# Side-chain preferences of a minibinder for a Flavobacterium response regulatory domain-containing protein

Target, a response regulatory domain-containing protein from Flavobacterium, possibly one domain of it: MKKRLHALAIDDHVVVLEGYHFMFKNLNQNFKELQFVKAHDCKTGYHAITEHEDNPFDIALIDYSIPQFPEKKLFSGEDLAVLVRQTMPKCKIIMMTMHKEVDIMNSILQKVNPEGFINKSDCTTDELIDGFQLVLKGKTFYSQTVANYIARRNNGIVLEDIDVRIILLLAKGVKNKNLTKYIPLSESSIEKRKYRIKRLLEVDGGDEDLINEARTKGYI

Starting minibinder, 66 residues: GQEEDLAELERHFEAALRAIAEFKRDNPGASEEELDAVKRKQVKIVFRVMPGLVERYKAEQARRAQ

The site is largely helical. It runs from target H13, V14 and V15, past G19 and F22, to L27, flanked by target T125 to D130. Binder helix 1 lies along target V14 to F22, while helix 2 spans both stretches. Every structure and every effect on binding described here is computed, not measured.

## The core and its margins

A16F+R40K is predicted to impair binding severely relative to the starting design. On binder helix 1, F16 keeps alanine's contact with target F22 and reaches N26, but binder L17 loses F22, suggesting crowding. On helix 2, K40 retains the salt bridge to target D130 and adds contact with L27 and a hydrogen bond to Q133. These additions evidently do not offset the pair's cost.

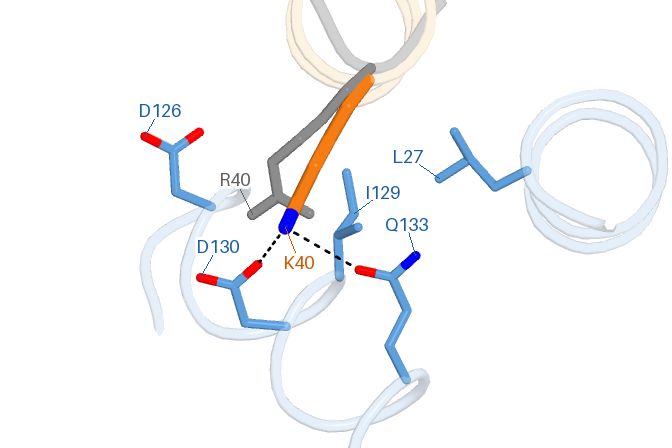
R40K beside target L27, D130 and Q133, with the old side chain gray, the new one orange and target residues blue. Dashes in these pictures mark polar contacts in a single prediction; a bond that most other predictions lack is treated as absent in the text.

With L53I+K58F, computed binding goes down. Binder position 53 still meets target V15, and F58 rests against target H13, which lysine only grazed. Further along helix 2, F47 loses target I129 and M50 loses target V15, so the helix may sit less well.

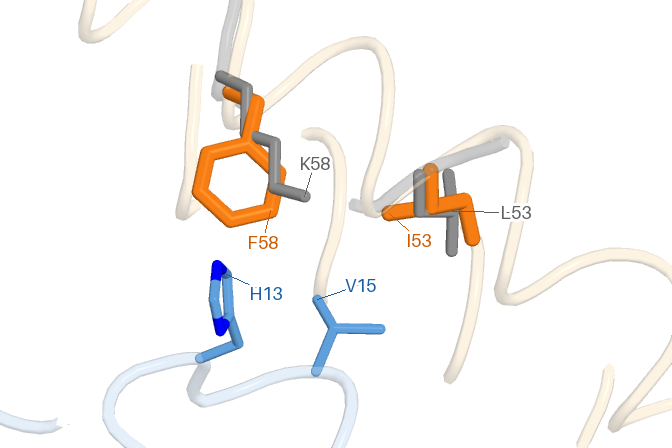
L53I+K58F with target H13 and V15.

L6Q+M50Q is predicted to be strongly deleterious. Binder L6 originally covers target V14, and M50 covers target V15, V16 and G19. The mutant cannot be placed reliably, leaving its contacts unknown, but polar amides plausibly suit this nonpolar surface poorly.

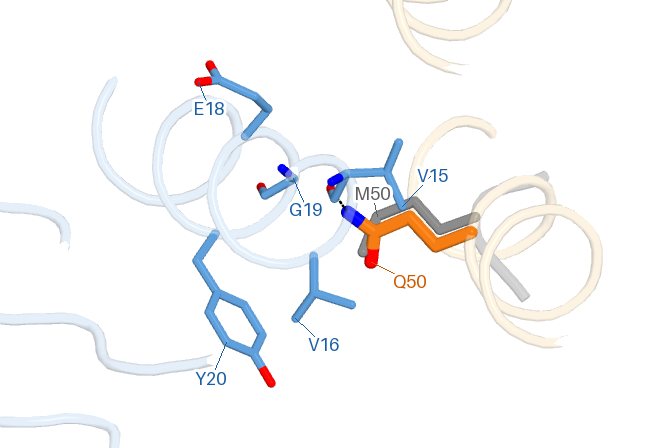
M50Q with target V15, V16 and G19.

D36N+F47E is predicted to diminish binding sharply, again without a dependable binding geometry. Binder D36 only skims target Q29, whereas F47 sits among target G19, Y20, M23, T125, L128 and I129. Burying a carboxylate in this largely hydrophobic pocket is the likelier cause, although the mutations are not separated.

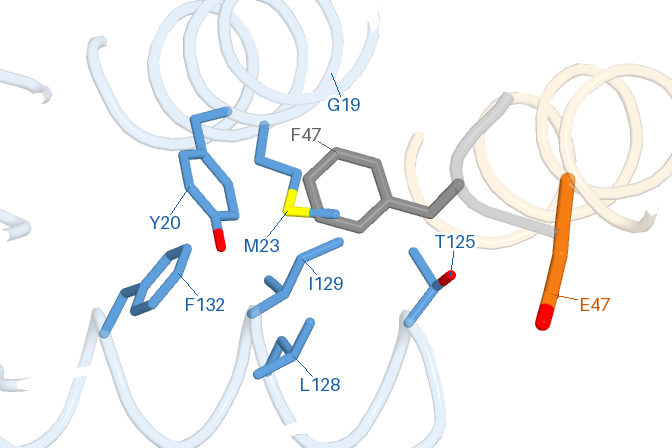
F47E among target Y20, M23, L128 and I129.

## Around target E18, F22 and the flanking helix

For Q2D+F13Y, computed binding falls steeply. Binder D2 gives up glutamine's contact with target V14. Y13 preserves the ring's packing against target E18 and F22 and hydrogen-bonds to the backbone of E18 and G19. Those bonds may not repay the cost of removing water from the hydroxyl, though D2 could also be responsible.

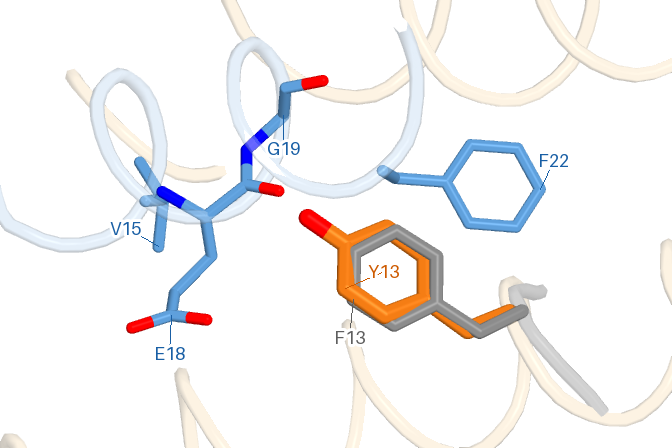
F13Y with target E18, G19 and F22.

F13K+A21F is predicted to impair binding. Binder K13 forms a salt bridge with target E18 and still meets F22, but leaves G19. Binder position 21 makes no lasting contact in either form. An exposed ion pair may be a poor exchange for nonpolar packing.

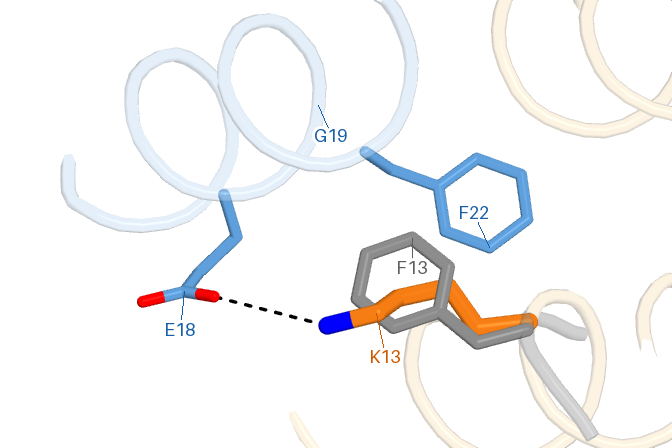
F13K with target E18, G19 and F22.

K44Y+V54I is predicted to be deleterious. Binder Y44 lies against target T125 and D126, where lysine met D126 and I129. Binder I54 keeps target H13 and adds V15 and V16, and binder R40 gains a salt bridge to target D126. These mostly richer contacts do not explain the decline.

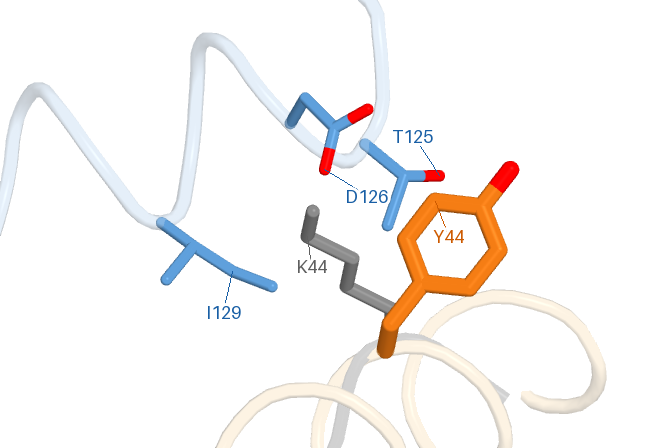
K44Y beside target T125, D126 and I129.

L17R+V43Q is predicted to diminish binding greatly. Binder R17 loses leucine's contact with target F22. Binder Q43 trades valine's packing on target F22, M23 and L27 for a hydrogen bond to the M23 backbone and contacts with N26 and I129. Both mutations withdraw nonpolar cover from target F22, a plausible source of the loss.

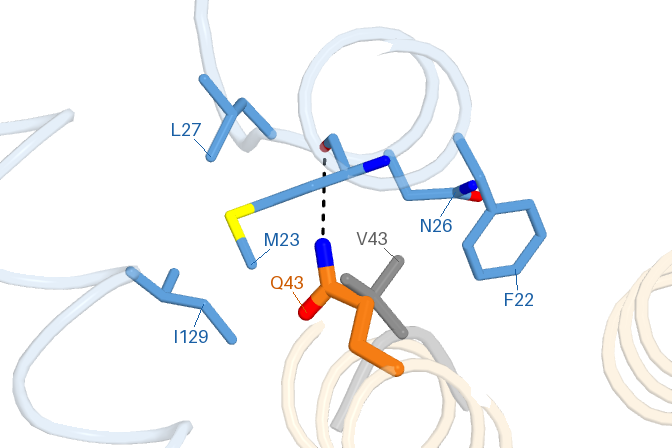
V43Q with target F22, M23, N26, L27 and I129.

Computed binding goes down with Q2F+F13K. Binder F2 touches target V14 as glutamine did, while K13 again pairs with target E18 and leaves G19. A decline alongside a different partner mutation casts suspicion on the lysine.

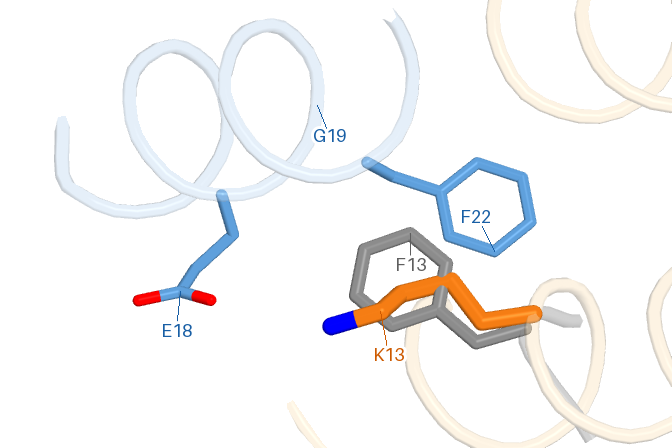
F13K beside target E18, G19 and F22.

F13K+V54N is predicted to impair binding. Binder K13 repeats its salt bridge, and N54 loses valine's contact with target H13. Binder F47 also loses target G19 and Y20, and binder E10 approaches the like-charged target E18. Every K13 design thus falls short, although none isolates that mutation.

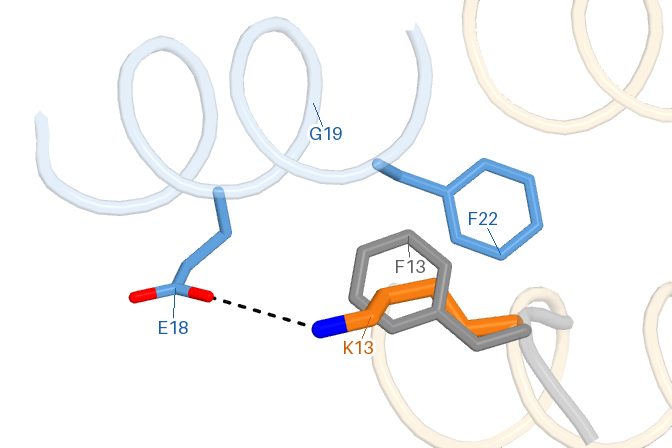
F13K and target residues E18, G19 and F22.

## Toward target N26 to Q29 and the central pocket

With L6F+L17W, computed binding drops substantially. Binder F6 adds target E18 to V14, and W17 extends from target F22 to K25 and N26. Meanwhile binder F47 loses target I129 and Y57 loses target H13, suggesting that bulk on helix 1 displaces helix 2. The starting design remains the running best.

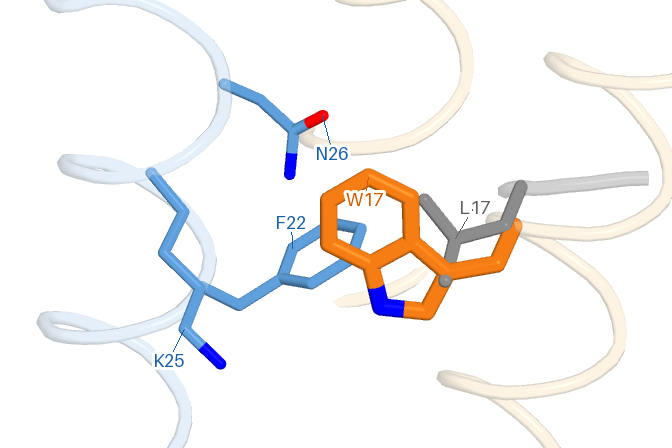
L17W with target F22, K25 and N26.

D36M+K44A is predicted to improve binding and becomes the running best. Binder M36 settles against target L27 and Q29, where aspartate only brushed Q29. Binder A44 largely gives up lysine's contacts with target D126 and I129, and binder R40 now engages both, with a salt bridge and a backbone hydrogen bond to D126. Methionine may extend the hydrophobic interface while alanine makes room for arginine, but their contributions cannot be separated.

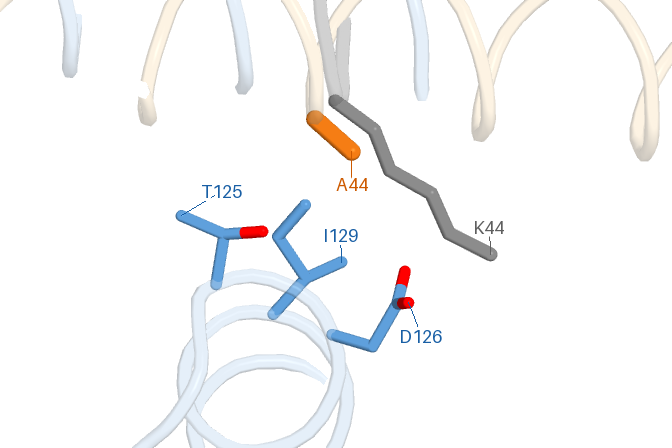
K44A with target T125, D126 and I129.

Added to that design, F47L+K58D is predicted to boost binding, and both mutations are carried forward. Binder L47 retains target G19, M23, T125 and I129 but gives up Y20, L128 and F132, so the pocket apparently does not require an aromatic ring. Binder D58 hydrogen-bonds to target H13, which lysine scarcely reached. Either change could account for the gain.

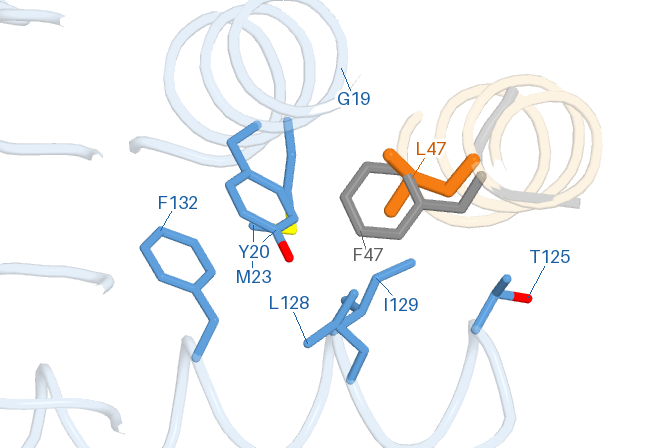
F47L among target G19, Y20, M23, T125, I129 and F132.

## The H13 edge and the F22 patch

D5A+Y57L is predicted to be neutral, leaving the running best unchanged. Binder position 5 only grazes target V15 before and after. Binder L57 loses tyrosine's packing against target H13 and merely brushes V15, suggesting that this peripheral contact contributes little.

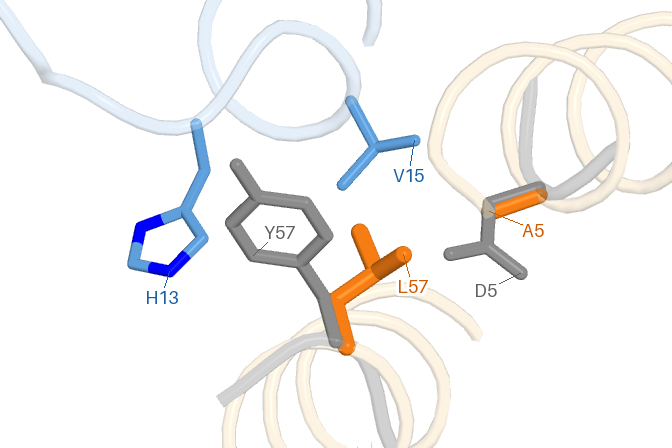
D5A+Y57L with target H13 and V15.

F13I+Y57L leaves computed binding about level and is not retained. Binder I13 keeps target F22 but loses E18 and G19, while L57 hardly reaches target H13. Binder L6 and M50 regain target V14 and V15, respectively, perhaps compensating. Set beside the lysine and tyrosine designs, this suggests that nonpolar character matters more at binder position 13 than a ring or contact with target G19.

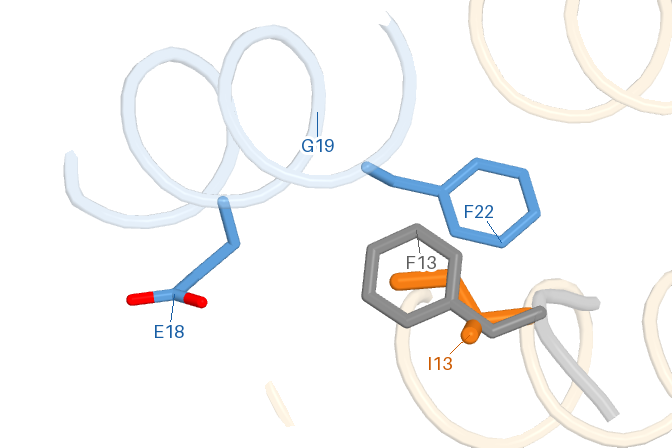
F13I with target E18, G19 and F22.

L17I+V43I is predicted to diminish binding. Binder I17 still meets target F22, but I43 leaves it, keeping target M23 and L27 and adding N26 and I129. Both replacements of binder V43 therefore lose target F22, hinting that valine fits closely, though each accompanies a mutation of binder L17.

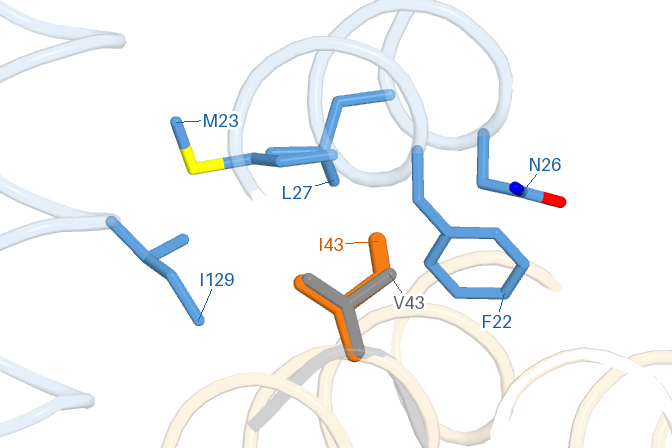
V43I with target F22, M23, N26, L27 and I129.

## What the target asks of a binder

The best design overall carries D36M+K44A+F47L+K58D and is predicted to bind far better than the starting design, with a confidently modelled interface.

Its sequence: GQEEDLAELERHFEAALRAIAEFKRDNPGASEEELMAVKRKQVAIVLRVMPGLVERYDAEQARRAQ

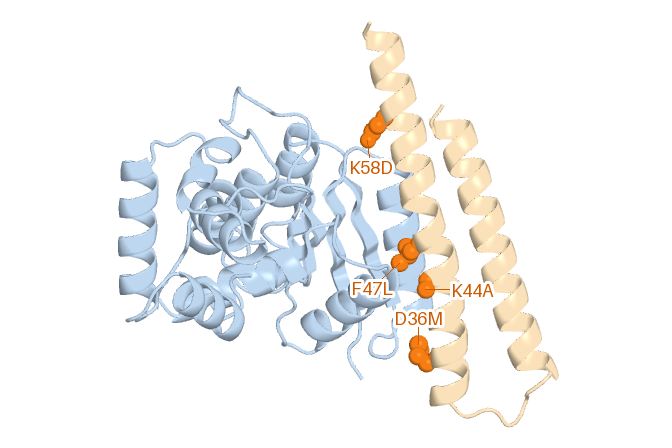
The whole final complex, with the target pale blue, the binder pale orange and side chains that differ from the start as orange spheres.

The predictions favor a nonpolar core of moderate bulk, although paired mutations make each positional preference an inference. Binder F13, A16, L17, V43 and V46 surround target F22, with isoleucine tolerated at position 13. Binder L47 sits against target M23 and I129, and M50 covers target V16, G19 and Y20.

At the margins, they favor binder methionine 36 against target L27, arginine 40 bridging target D126 and D130 with a small neighbor at binder position 44, and aspartate 58 hydrogen-bonding to target H13. Binder positions 5 and 57 appear permissive. The predictions disfavor polar or charged replacements at binder positions 13, 17, 43, 47 and 50, and added aromatic bulk at 6, 16, 17 and 44, even where these create new contacts.